# Fitting a Helical Minibinder to the Surface of Dps

A surface that mixes small hydrophobic side chains with charged groups and exposed backbone poses a double problem: a binder must cover the nonpolar patch while satisfying the polar groups it strips of water. Here that surface belonged to Dps, the DNA starvation/stationary phase protection protein, and the binder was a two-helix protein of 64 residues. All structures and outcomes below were computed predictions, untested by experiment.

Target sequence: MDPVYRTREKEPPVATKTEPGKVPGKIPTRNDTPSNGKAVSIGVLQACLVDMADLTNSTKQAHWNVKGSHFYGLHKMFESFYAILNEQTDEIAERAVQLGGIPDGTTETIGATKRIERYDNKLLDGLEHCAALADRYAQMAKELREGIDATDEAGDADTSDLLTQVSREVDKMLWMIEAHLQGKD

Starting binder: NERNRRWALGFIRGLLDPAANILRRSRESGEDSEDDRAGARALVRFAGAYAESVLEREEREARQ

Computed backbone of the complex, before any changes:
Amino acid sequence: MDPVYRTREKEPPVATKTEPGKVPGKIPTRNDTPSNGKAVSIGVLQACLVDMADLTNSTKQAHWNVKGSHFYGLHKMFESFYAILNEQTDEIAERAVQLGGIPDGTTETIGATKRIERYDNKLLDGLEHCAALADRYAQMAKELREGIDATDEAGDADTSDLLTQVSREVDKMLWMIEAHLQGKD
Amino acid sequence: NERNRRWALGFIRGLLDPAANILRRSRESGEDSEDDRAGARALVRFAGAYAESVLEREEREARQ
Repeated sequence: MDPVYRTREKEPPVATKTEPGKVPGKIPTRNDTPSNGKAVSIGVLQACLVDMADLTNSTKQAHWNVKGSHFYGLHKMFESFYAILNEQTDEIAERAVQLGGIPDGTTETIGATKRIERYDNKLLDGLEHCAALADRYAQMAKELREGIDATDEAGDADTSDLLTQVSREVDKMLWMIEAHLQGKD
Repeated sequence: NERNRRWALGFIRGLLDPAANILRRSRESGEDSEDDRAGARALVRFAGAYAESVLEREEREARQ
């Protein structure tokens, strides 16, 4: 029995002092991203995670409830977009994990910390869904660009690159949604 | 909405704690580092943008 190792098993001050909306602690890792860059990126990724998750759910809400002459195309397009957003959300969470973060995607945290406005659960008309989603996809894209800038300035080019890739996907989906609103129909 | 506000404030504090730590370490070392200043500035700017967006969301939802 090694006495030194036993005394080092003593934990730091008890972590029972829970703050509402606490940002998860950082787990030690061999990832050599500078420590300041890790801190910035974990916070940015968490903020993006909750809004991406909310956007995924709002897109699925529209997928379930869409009505009107554009029904089939929108029903299938929203389904495709939900799947893309779900994959991108996973990438964001896992990058936070790679940096030693503990992403929090629980329902309570999403609802409490998201920036995107609650989706109108009474919408039916397909073009009304498109307008509501376009506003939300545009806001998400802006938030992703804010994250790109913050992580790049902090020296984490890999996270900035990931968020750039996600931003391009969100821009592509926004284009397809807005195209329904920009015709003379 | 009281719970959401409390949790959002907690998240904002969580973003700002690392900036405070960066500045504290810079003072203790007696040297200013451009990387430390950039990191702290990035965190403050992001936390501000985040807080503004949360306030805008709350204002829109209150008007519904």

Each step made substitutions in the incumbent, the best design up to that point.

## The first helix and the C-terminal end

The first step combined L15Y and E61W. Binder Leu15 had rested against target Gly43, and binder Glu61 had hydrogen-bonded to the backbone of target Arg118. Against the incumbent, the pair was predicted to make a much poorer binder and was discarded. The variant could not be placed reliably on Dps. Crowding at Gly43 or loss of the hydrogen bond might have been responsible, but this step did not separate them.

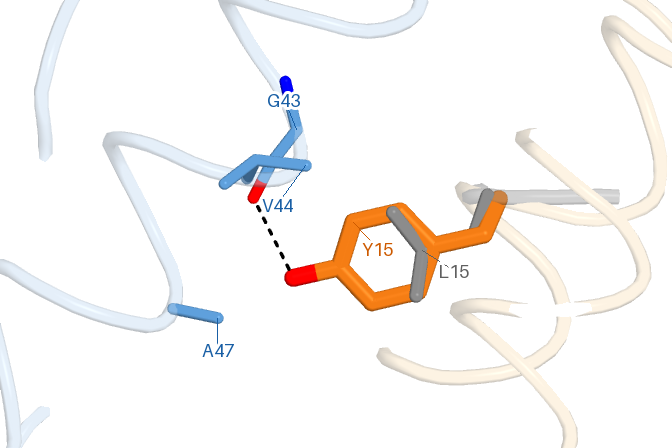
L15Y beside target Gly43, Val44 and Ala47, with the old side chain gray, the new one orange and target residues blue. Only one of the repeated predictions is pictured each time, with dashes for its possible hydrogen bonds; some don't hold up in repeat predictions, and the text doesn't count them.

W7F shrank a binder ring that lay across target Pro20, Gly21, Glu108, Thr109 and Ala112. The modelled interaction kept roughly the strength of the incumbent, which stayed in place. Phenylalanine reached the same residues, suggesting that the larger indole was not required.

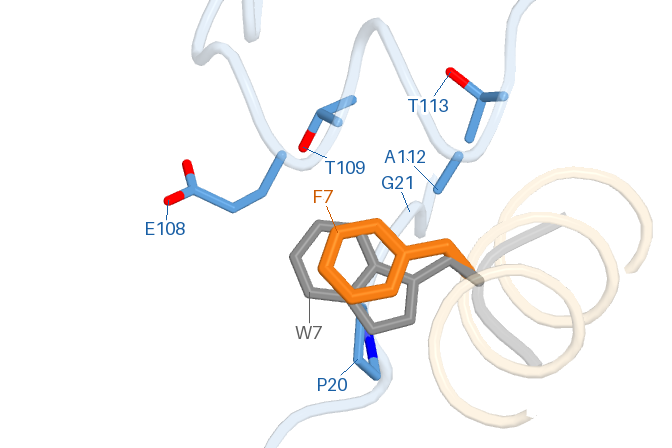
W7F among target Pro20, Gly21, Glu108, Thr109 and Ala112.

R3M replaced a binder arginine that only grazed target Glu108. With it installed, the design was expected to be an equivalent binder, and the substitution was not kept. Methionine found no lasting partner, but there had probably been little to lose.

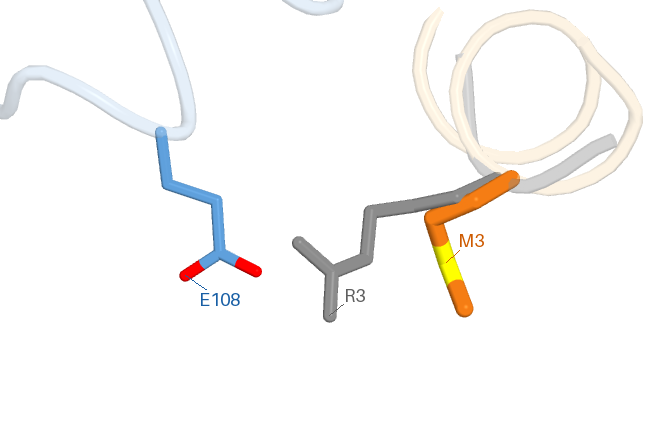
R3M near target Glu108.

W7N put a small amide in place of the binder tryptophan that spanned the target patch from Pro20 to Ala112. Predicted affinity stayed about the same, and tryptophan was retained. Asparagine touched only target Pro20 and Ala112, and binder Arg13 lost its salt bridge to target Glu19. Apparently neither the broad aromatic contact nor that bridge contributed much.

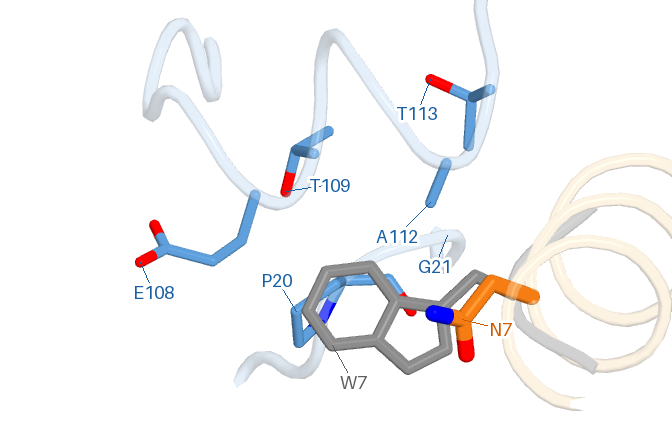
W7N with target Pro20, Gly21, Glu108, Thr109 and Ala112.

## The second helix and the polar rim

R25F and R60I came together. Binder Arg25 had brushed target Asn36, while binder Arg60 had packed against target Glu117 in a salt bridge. The pair was predicted to leave binding essentially unchanged and was not adopted. The phenylalanine made no steady contact and the isoleucine scarcely reached Glu117, although binder Ala42 gained contact with target Ala150. Ion pairs open to water often yield little net energy, which may explain the tolerance.

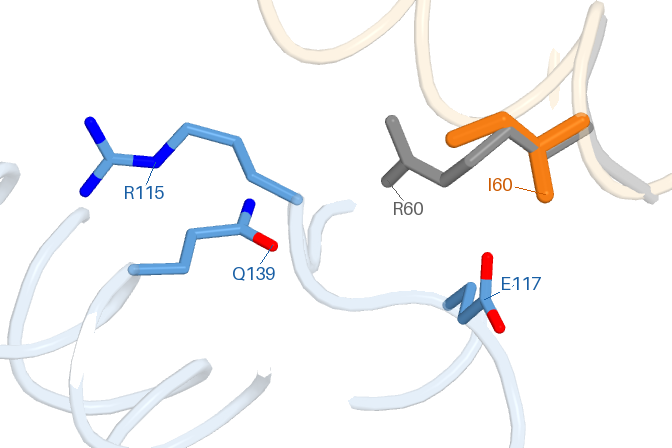
R60I near target Arg115, Glu117 and Gln139.

F46A and R57G removed two large side chains. Binder Phe46 had covered target Val44, Ala47 and Ala150; binder Arg57 had bonded to the backbone of target Lys114 and lain along Arg115 and Ile116. The modelled interaction lost much of its strength, and the incumbent stood. No dependable binding position emerged. Lost hydrophobic burial, a lost hydrogen bond and glycine's tendency to loosen helices were all plausible causes.

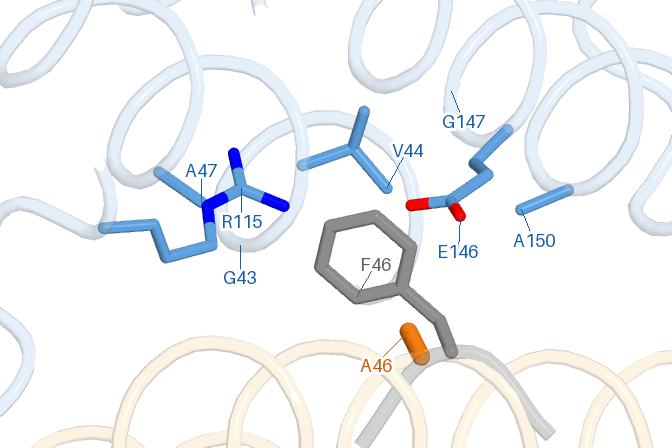
F46A, with the variant laid onto the earlier design's pose, near target Val44, Ala47 and Ala150.

E61W was then made alone, replacing the binder glutamate bonded to the backbone of target Arg118. With it installed, the design was predicted to be an inferior binder and was dropped. Its placement was again uncertain, perhaps because an indole could not stand in for a carboxylate. The heavier loss in the first step suggested that L15Y had added a penalty there.

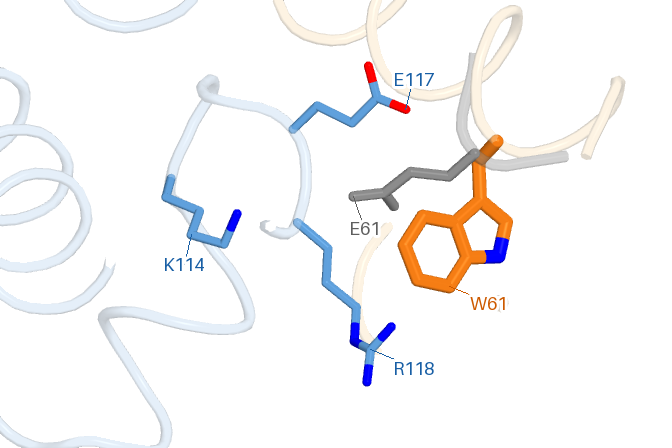
E61W beside target Lys114, Glu117 and Arg118.

## Around target Asn36

R25E reversed the charge of the binder arginine at the fringe of target Asn36. Predicted affinity held about level, leaving the incumbent in place. The glutamate had no stable target partner; elsewhere, binder Ala42 met target Ala150 and binder Arg13 parted from target Glu19. Charge at this position seemed unimportant in this background.

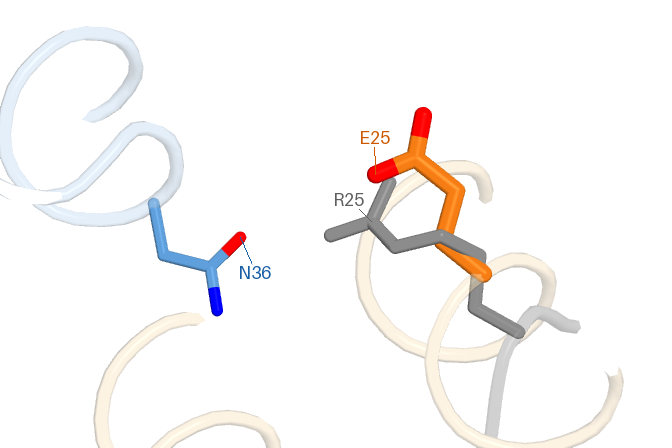
R25E near target Asn36.

I22T and R60E altered the binder isoleucine resting on target Asn36 and the arginine paired with target Glu117. Against the incumbent, they were predicted to give a comparable binder, and neither was kept. Threonine hydrogen-bonded to Asn36, while the new glutamate sat against the like charge of Glu117. Binder Ala42 and Phe46 also reached target Ala150 and Glu146, respectively. Gains and costs may have cancelled, or all may have been small.

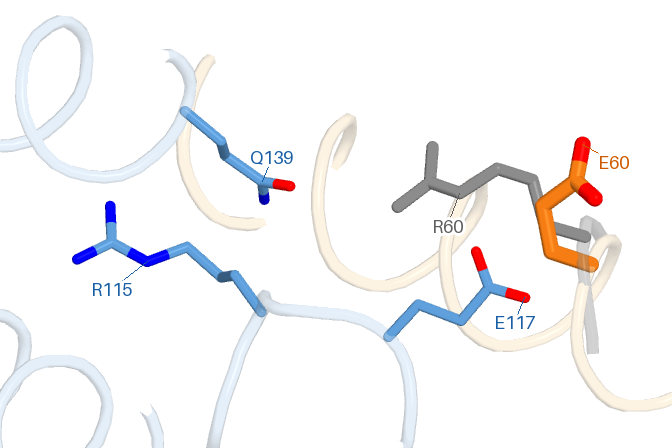
R60E with target Arg115, Glu117 and Gln139.

D36L exchanged binder Asp36, a hydrogen-bond partner of target Asn36, for a nonpolar residue. The computed interaction roughly matched that of the incumbent, which was retained. Leucine made only glancing contact with Asn36, and binder Ala42 again met target Ala150. The hydrogen bond appeared dispensable.

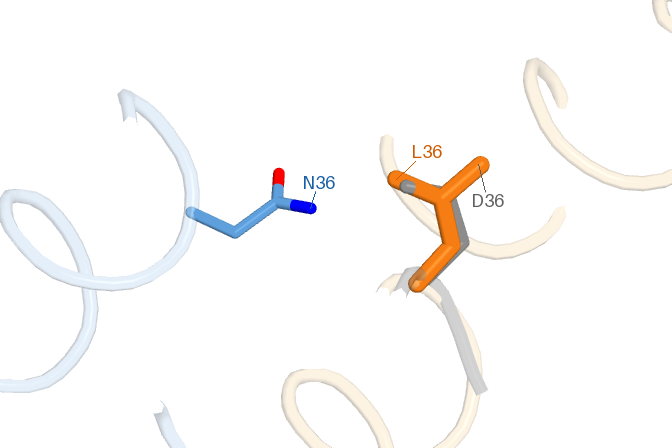
D36L beside target Asn36.

I22L shifted the branch point of the binder side chain lying against target Asn36. With it installed, the design was predicted to be a far superior binder, and it became the incumbent. Leucine still rested on Asn36, but its neighbours rearranged. Binder Arg25 bonded to target Ser35, and binder Asp35 made a backbone hydrogen bond with target Asn36 as the bond from binder Asp36 disappeared. Binder Ala42 also met target Ala150, though neutral steps had shown that contact too. Unlike isoleucine and threonine, leucine is unbranched at the beta carbon and fits helices well, so it may have let this end seat better.

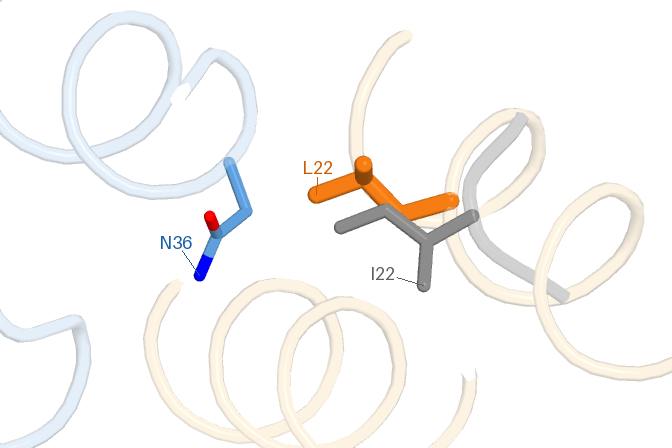
I22L against target Asn36.

## The target loop at Arg115 and the outlying contacts

S53A and R57H were made in the Leu22 design. Binder Ser53 had touched target Arg115, and binder Arg57 had bonded to the backbone of target Lys114 while lying along Arg115 through Glu117. Predicted affinity fell sharply, and both were discarded. The complex had no well-defined arrangement. Histidine may have been too short to reach the backbone, although the serine's loss could also have mattered.

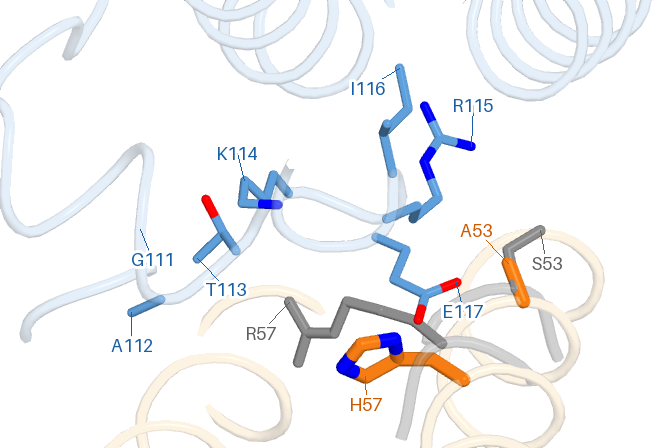
R57H and S53A along target Gly111 through Glu117.

D17Y and A38W introduced aromatic rings where binder Asp17 had formed a salt bridge with target Lys22 and binder Ala38 had hardly reached target Glu153. The pair was predicted to make a much poorer binder, so the incumbent remained. Tyrosine found no consistent contact, while tryptophan lay against Glu153. Breaking the bridge or screening that carboxylate from water could have caused the loss.

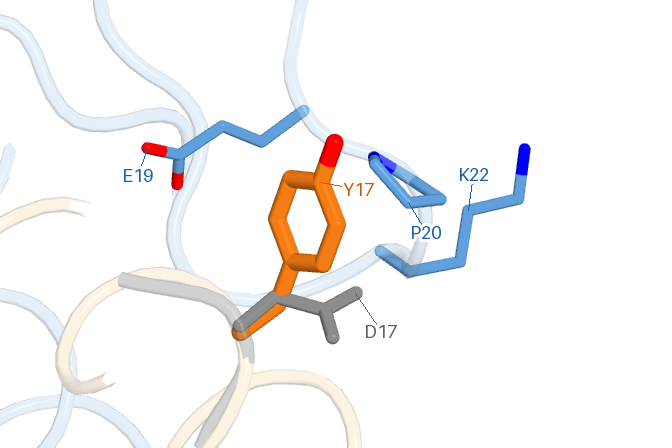
D17Y near target Glu19, Pro20 and Lys22.

Y50I replaced a binder tyrosine that bonded to the backbone of target Thr113 and leaned on Arg115. The modelled interaction weakened greatly, and tyrosine was kept. The variant had no convincing position on the target. Isoleucine lacks both the hydroxyl and the flat ring, so it probably could reproduce neither contact.

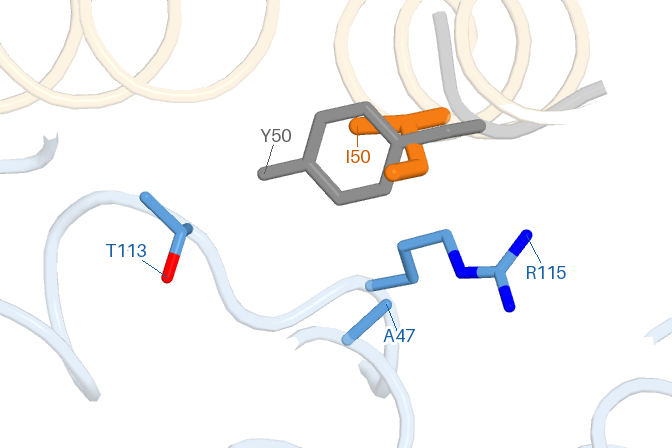
Y50I among target Ala47, Thr113 and Arg115.

S33D added a charge at binder Ser33, which had no persistent target contact. The resulting design was expected to be an equivalent binder and was not carried forward. Aspartate likewise stayed unengaged, consistent with a position outside the interface.

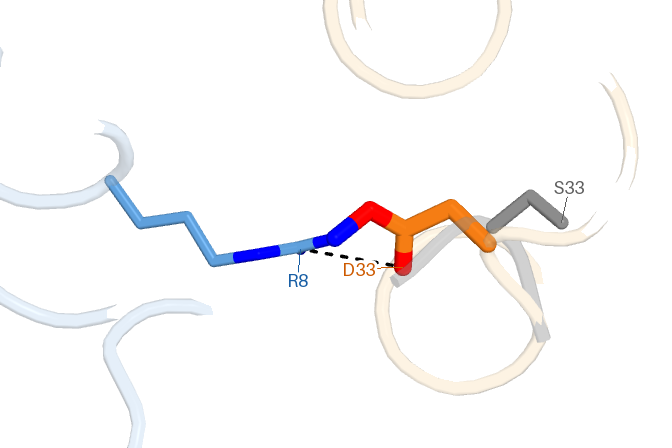
S33D with target Arg8.

A49S and V54W changed binder residues that had only skimmed target Glu146 and Arg115, respectively. Predicted affinity went up, and both substitutions joined the incumbent. Serine hydrogen-bonded to Glu146, while tryptophan bonded to the backbone of target Ala112 and covered Thr113. Binder Arg57 left target Ile116 and Glu117, bonding to the Gly111 backbone and lying against Lys114 despite their like charges. Binder Phe46 lost contact with target Glu146. The added hydrogen bonds plausibly helped, but neither substitution could be credited alone.

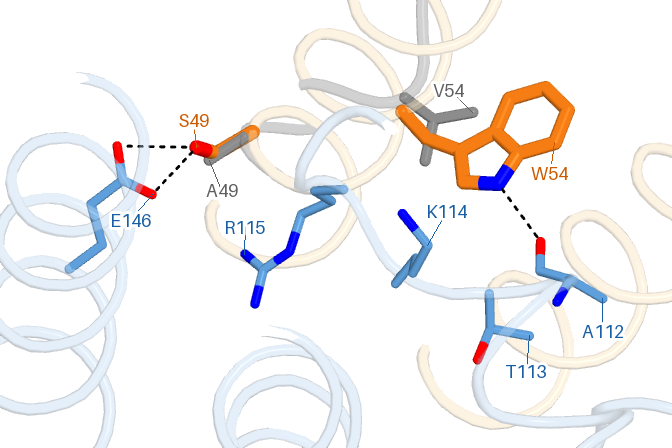
V54W and A49S with target Ala112, Thr113, Arg115 and Glu146.

A8Y and E61D enlarged binder Ala8, in faint contact with target Ala112 and Thr113, and shortened the glutamate bonded to target Arg118. Against the incumbent, they were predicted to give a far poorer binder and were set aside. Tyrosine merely grazed Thr113. Aspartate kept the backbone bond but approached the like charge of target Glu117, and binder Arg57 traded its bond to target Gly111 for contact with Ile116. Repulsion, added bulk or both may have disturbed the fit.

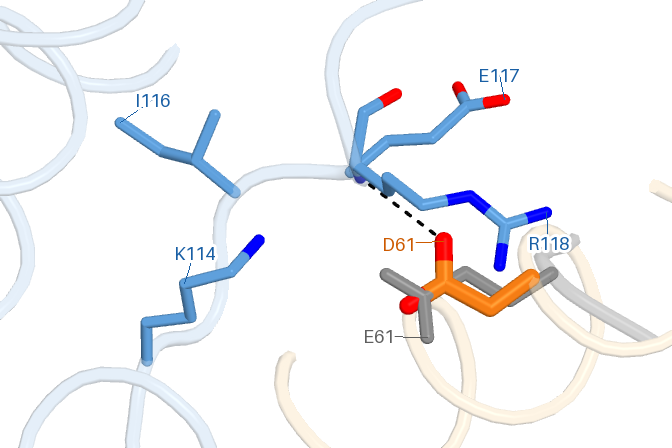
E61D beside target Lys114, Ile116, Glu117 and Arg118.

## The interface as a whole

The best design carried I22L, A49S and V54W. Its interface was modelled with confidence, and it was predicted to bind far better than the starting design.

Final binder: NERNRRWALGFIRGLLDPAANLLRRSRESGEDSEDDRAGARALVRFAGSYAESWLEREEREARQ

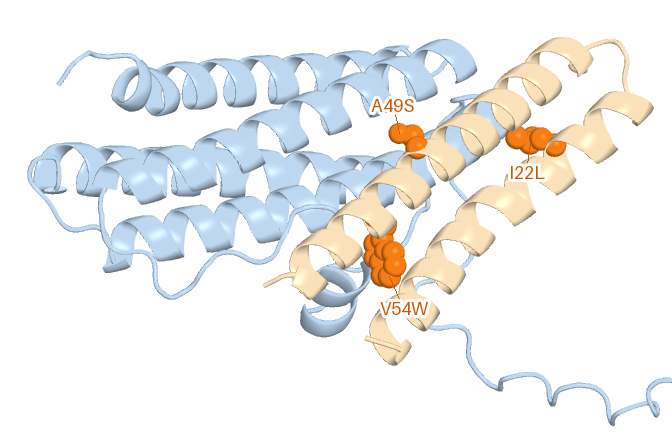
The final complex, with Dps pale blue, the binder pale orange and side chains that differ from the start as orange spheres.

The predictions favored a binder that combined packing with hydrogen bonds to the target backbone between Gly111 and Arg118. Single substitutions gave the clearest evidence, supporting tyrosine over isoleucine at binder position 50, glutamate over tryptophan at 61 and, beside target Asn36, leucine over isoleucine at 22. Paired substitutions gave less specific support for a small hydroxyl at 49, an indole at 54, a hydrophobic ring at 46 and a long arginine at 57.

Binder positions 3, 7, 25, 33, 36 and 60 tolerated the replacements tried, so a visible contact did not always mark an important residue. The predictions argued against trimming the second helix's contacts at 46, 50, 53 and 57, and against large aromatics at 8, 15, 17 and 38 or a shorter acid at 61. Of these warnings, only the one at position 50 rested on a substitution made alone.